# Reading the interface between a minibinder and TsaE

The starting design is an 80-residue minibinder modelled against TsaE, a tRNA threonylcarbamoyladenosine biosynthesis protein from Chitinophagaceae.

Target: MSFTFTQENIQEVAEKLWLTHSDKKIWAFYAPMGAGKTTFIKTLCNEVLKSKDIISSPTFAIINEYESTVADKIFHMDWYRLEDEDEAIQTGVEEVLMGGYLCLVEWPEKAPMLLPEDTLFLEIDILSESERMIFEKK

Starting binder: GRLEVYLQLLDFFLRLIRARKNPYGILEVHIKKDGGMYIFFKNKDVIIEAFLSPDARRATIFIERKGKLFQIRRRYRVHR

The binder's fifth strand pairs, backbone to backbone, with the target between I62 and E65. Its first helix and the following loop lie against the target's helical residues Q90, E95 and V96. All structures and outcomes here are computer predictions, unconfirmed by experiment. Each step is compared with the reference, the best design so far.

## Step 1: R73H

Problem: What happens when histidine replaces arginine in the binder's pairing strand?

Solution: R73H is predicted to be tolerated, and the reference stays. Like arginine, histidine rests against target A61 and N64, hydrogen-bonds to N64, and pairs its backbone with target I63 and E65. A full positive charge seems unnecessary here.

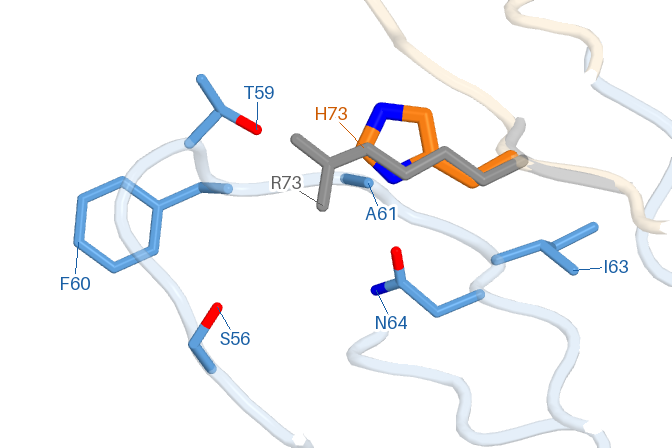
R73H, with the old side chain gray, the new one orange, and target residues including A61, I63 and N64 blue. Only one of the repeated predictions is pictured each time, with dashes for its possible hydrogen bonds; the text counts only contacts that most of the models share.

## Step 2: L16N and Q71W

Problem: How does the binder respond to a polar residue in its first helix and a large ring on its pairing strand?

Solution: The variant ranks far lower. In the reference, binder L16 only grazes target T91 and G92, while binder Q71 lies against target F60 and A61 and pairs with I62 and I63. The variant cannot be placed reliably, and neither mutation can be singled out.

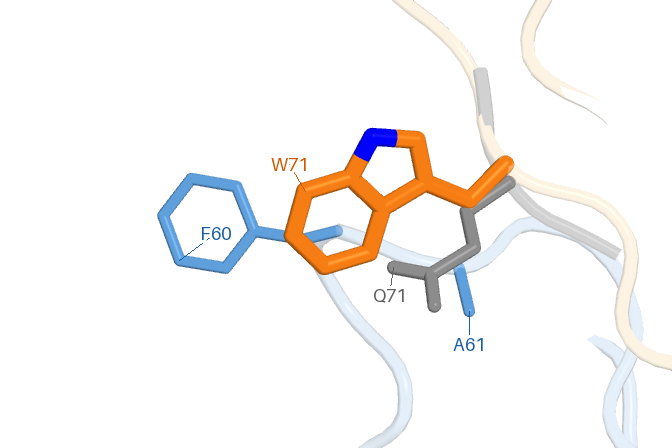
Q71W beside target F60 and A61.

## Step 3: R20I and F70S

Problem: What if a binder loop arginine becomes isoleucine while a strand phenylalanine becomes serine?

Solution: Predicted affinity falls sharply, and no dependable arrangement emerges. In the reference, binder R20 hydrogen-bonds to target Q90, and binder F70 nestles against target I62, E87 and T91. Losing either set of interactions could contribute.

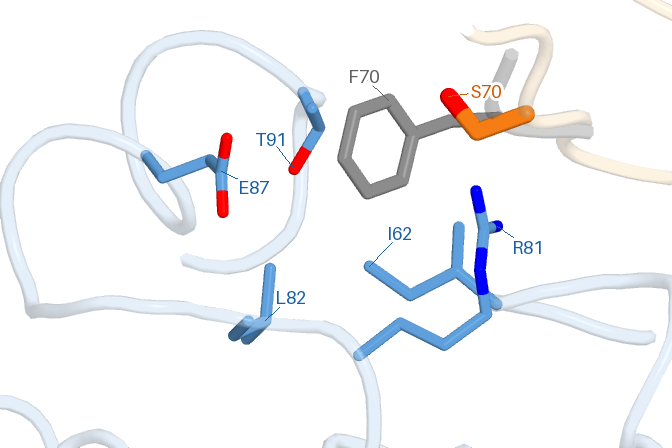
F70S laid onto the earlier design's pose, among target I62, R81, E87 and T91.

## Step 4: F70N and Q71G

Problem: What follows when neighbors on the binder's pairing strand become asparagine and glycine?

Solution: The pair is predicted to be severely damaging, and its position on the target is uncertain. It removes the ring that meets target I62 and T91 and the side chain that meets target F60 and A61. Glycine may also loosen the strand.

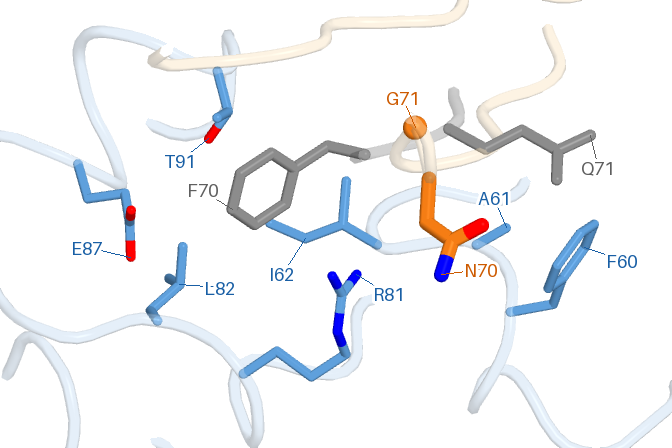
F70N and Q71G laid onto the earlier design's pose, near target F60, A61, I62 and T91.

## Step 5: A19R

Problem: Does a long, positive side chain on the binder's first helix change the ranking?

Solution: A19R ranks about the same and is not kept. Alanine's backbone hydrogen bond to target Q90 gives way to salt bridges with target E94 and E95. Charged groups must shed water to pair, which may offset their attraction.

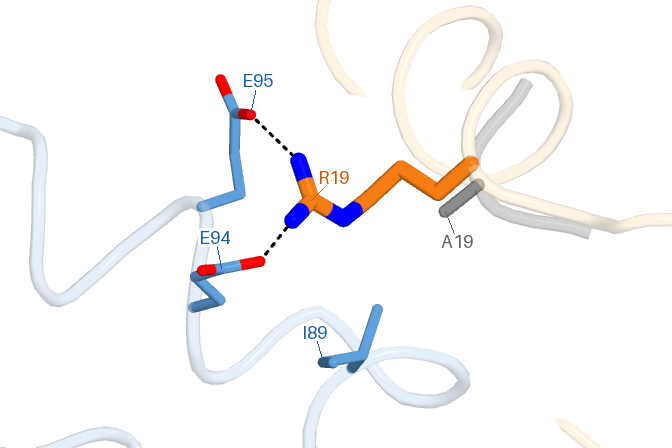
A19R near target I89, E94 and E95.

## Step 6: Q71F

Problem: How does phenylalanine fare in place of the binder's strand glutamine?

Solution: Q71F ranks lower. Glutamine sits against target F60 and A61, nonpolar neighbors that might seem to invite a ring, yet the variant has no trustworthy placement. A rigid, bulky group may fit poorly beside the paired backbones, which would also be consistent with step 2.

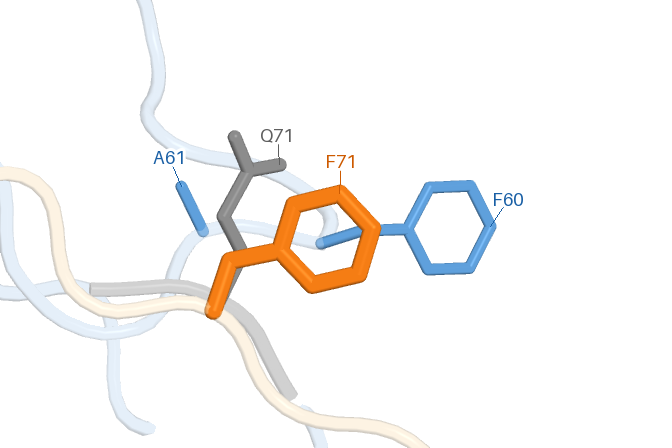
Q71F beside target F60 and A61.

## Step 7: L16N and L69D

Problem: What comes of making a binder helix leucine polar and a strand leucine acidic?

Solution: Predicted affinity drops steeply, leaving no reliable complex to inspect. In the reference, binder L69 bonds through its backbone to target R81, and aspartate might be repelled by the acidic surface nearby. Binder L16 scarcely reaches the target but may support the fold. Both variants containing L16N rank far lower, though neither isolates it.

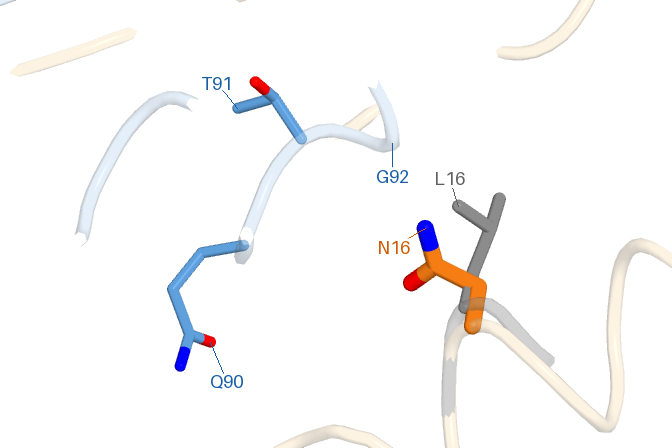
L16N laid onto the earlier design's pose, near target Q90, T91 and G92.

## Step 8: R15E

Problem: What does reversing a charge on the binder's first helix do?

Solution: The ranking hardly moves, and the reference stands. Glutamate still leans on target E95, now placing like charges together, and binder R65 stops resting on target Q90. The contacts do not explain why this costs so little.

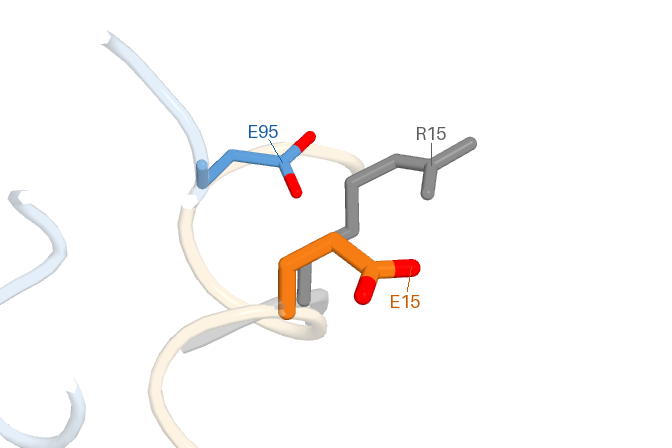
R15E beside target E95.

## Step 9: R73Y

Problem: How does tyrosine compare with arginine in the binder's pairing strand?

Solution: R73Y is predicted to be damaging. Tyrosine touches and hydrogen-bonds to target E65, but this position loses its backbone pairing. The binder shifts, so that its I72 and R74 pair with target I63 and its F70 leaves target T91. The large ring seems to disturb the strand's alignment in a way that flexible arginine and smaller histidine do not.

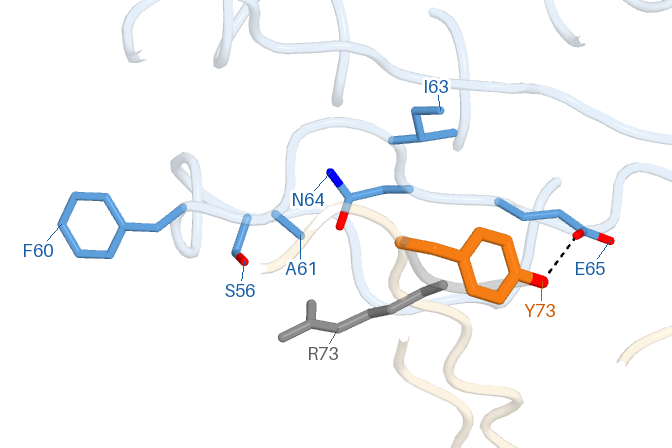
R73Y among target A61, I63, N64 and E65.

## Step 10: R73N

Problem: And what does asparagine do at the same binder position?

Solution: R73N ranks higher and becomes the reference. It gives up arginine's packing against target A61 and N64, while keeping the hydrogen bond to N64 and the backbone pairing with target I63 and E65. A compact polar group may allow that pairing with less crowding or loss of flexibility.

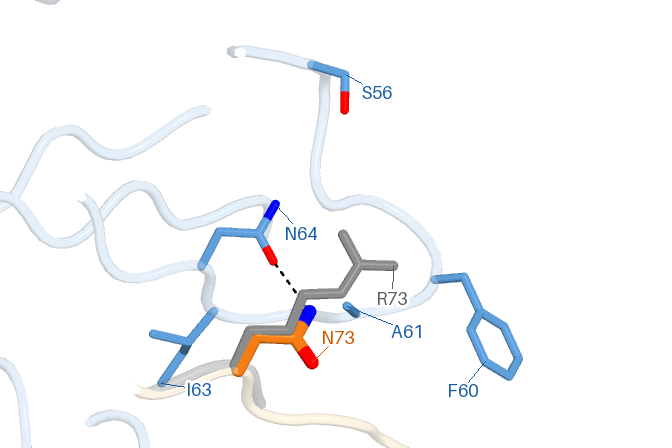
R73N among target A61, I63 and N64.

## Step 11: A19K

Problem: What does lysine offer in place of the binder's helix alanine?

Solution: Predicted affinity is essentially unchanged, so alanine stays. In this reference it only brushes target I89 and Q90, whereas lysine forms a salt bridge with target E95. As with arginine, an added charge pair brings no clear benefit.

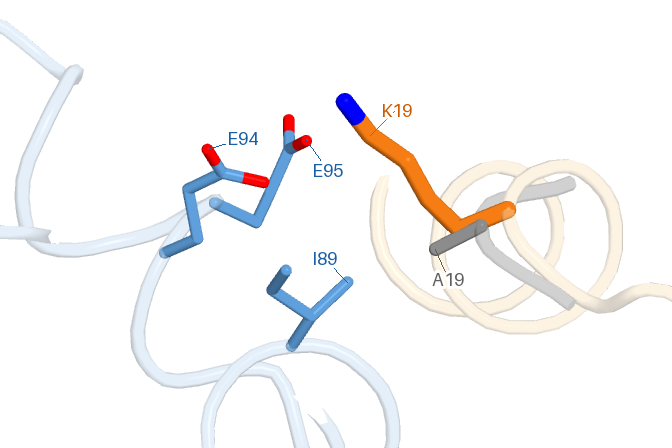
A19K near target I89, E94 and E95.

## Step 12: R15K and L69Q

Problem: What happens when a binder helix arginine becomes lysine and a strand leucine becomes glutamine?

Solution: The pair is predicted to be advantageous, and both mutations are carried forward. Lysine preserves the packing and salt bridge that arginine makes with target E95 in the reference. Glutamine retains the backbone bond to target R81 but loses leucine's contact with target F60. These contacts do not account for the gain, and neither mutation can claim it alone.

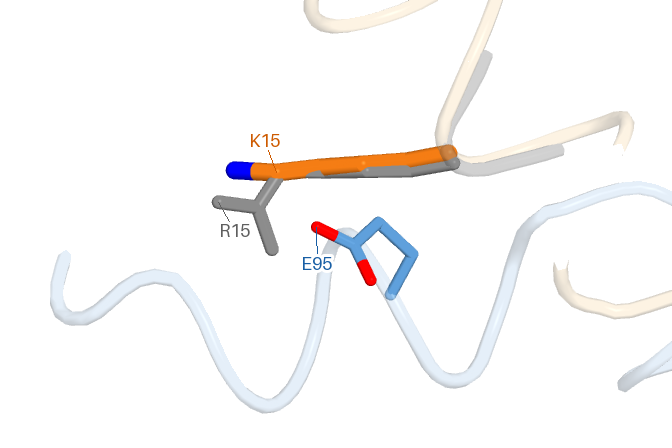
R15K beside target E95.

## Step 13: K33P

Problem: Does it matter if proline, which restricts the backbone, enters a binder loop?

Solution: K33P ranks level with the reference and is not adopted. Neither residue makes lasting contact with the target, which probably explains the indifference.

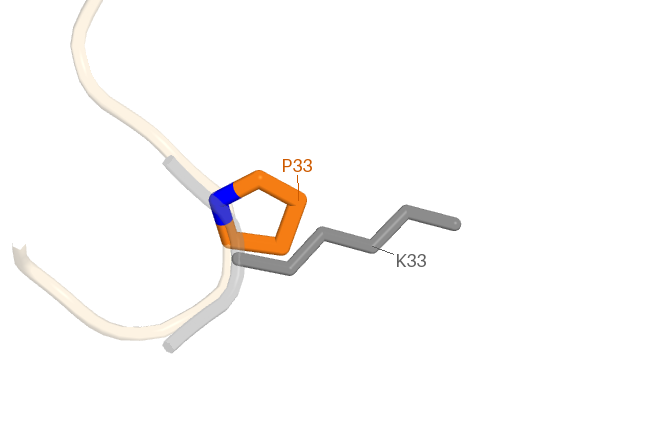
K33P, with no target residue close enough to be drawn.

## Step 14: R20Q

Problem: How does neutral glutamine compare with arginine just after the binder's first helix?

Solution: Predicted affinity rises, and R20Q joins the reference. Glutamine keeps the hydrogen bond to the backbone of target Q90 and drops arginine's other contacts there. Binder R65 trades its salt bridge with target D86 for a hydrogen bond to Q90, and binder A19 settles against target I89. The shorter side chain may let its neighbors fit better.

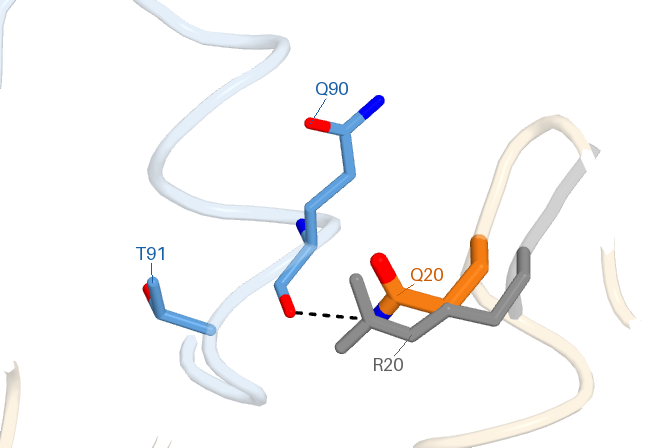
R20Q beside target Q90 and T91.

## Step 15: K21M and F70N

Problem: What results from methionine in that binder loop together with asparagine on the pairing strand?

Solution: This variant ranks lower. Binder position 21 only skims the target before and after. Binder N70 still meets target I62 and T91 and hydrogen-bonds to E87, but lacks the ring's packing against target R81 and E87. Losing the ring is the likelier cause, although it is not tested alone.

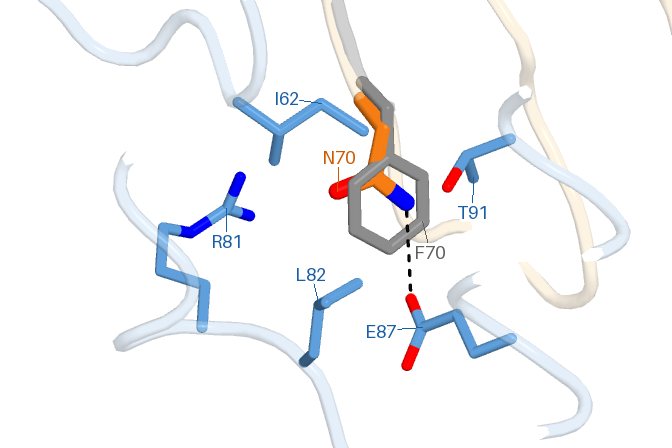
F70N among target I62, R81, E87 and T91.

## Step 16: R77K

Problem: Are arginine and lysine interchangeable in the loop after the binder's pairing strand?

Solution: R77K is predicted to be tolerated, leaving the reference as it is. The salt bridge with target D72 disappears, and lysine makes only glancing contact with target E67. That bridge appears to contribute little.

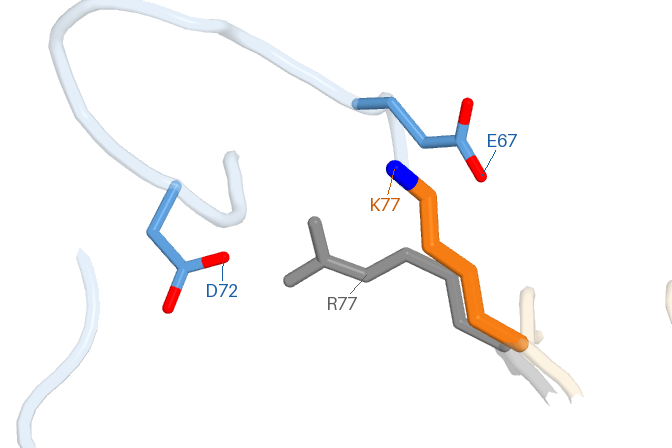
R77K near target E67 and D72.

## Step 17: K21Y

Problem: What does tyrosine do in the loop after the binder's first helix?

Solution: K21Y makes no clear difference to the ranking and is set aside. Lysine hardly reaches target D86 and Q90, while tyrosine hydrogen-bonds to the former and lies against the latter. Extra contacts need not mean higher predicted affinity.

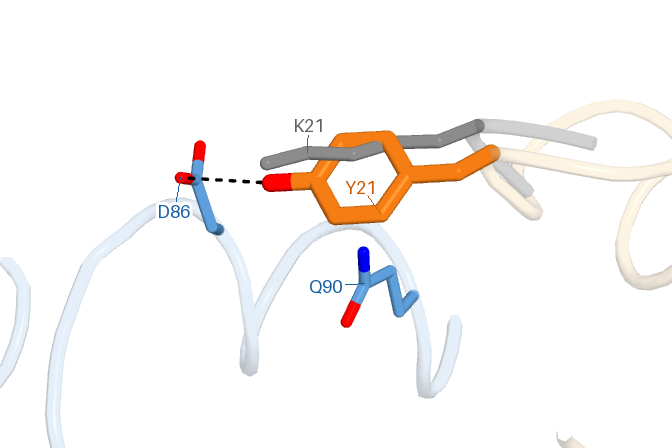
K21Y beside target D86 and Q90.

## Step 18: I72A

Problem: What if an isoleucine on the binder's pairing strand is trimmed to alanine?

Solution: Predicted affinity falls, so isoleucine remains. Both residues touch target I63, but alanine presumably buries less nonpolar surface. It also favors strands less than branched isoleucine does.

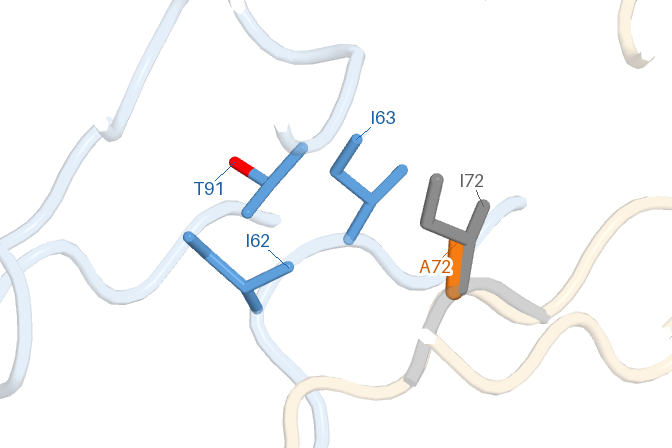
I72A near target I62, I63 and T91.

## What the predictions favor

The best design is the reference from step 14, carrying R15K, R20Q, L69Q and R73N. It ranks far higher than the start, and its interface is predicted with confidence.

Final binder: GRLEVYLQLLDFFLKLIRAQKNPYGILEVHIKKDGGMYIFFKNKDVIIEAFLSPDARRATIFIERKGKQFQINRRYRVHR

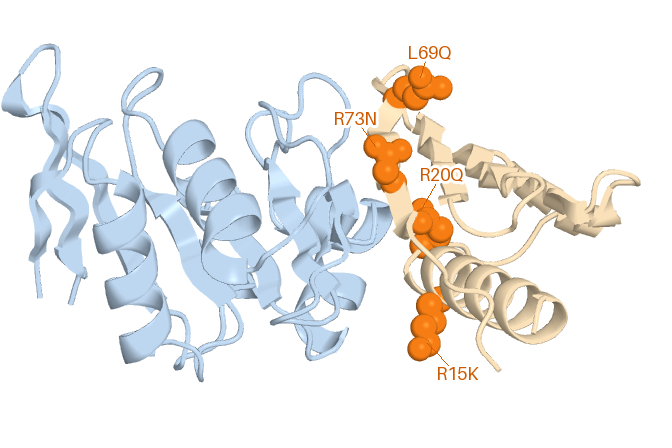
The final complex, with the target pale blue, the binder pale orange, and side chains that differ from the start as orange spheres.

The predictions favor a binder strand paired with target I62 through E65, supported by substantial nonpolar side chains. Binder I72 covers target I63, and binder F70 sits among target I62, R81, E87 and T91. Every variant lacking that ring ranks lower, though each carries a second mutation. Between and after these, modest polar side chains are preferred: glutamine at binder position 71 and asparagine at 73.

Against the target's helical surface, the predictions favor glutamine at binder position 20, bonded to the backbone of target Q90. Binder K15 and Q69 are favored as a pair. Binder F12, R74 and R75 also line the modelled interface, but their importance is untested. Salt bridges from binder positions 19 and 77 appear optional.

The changes to avoid, by these predictions, are large rings at binder positions 71 and 73, trimming 72 to alanine and, less certainly, small polar residues at 70 or asparagine at 16.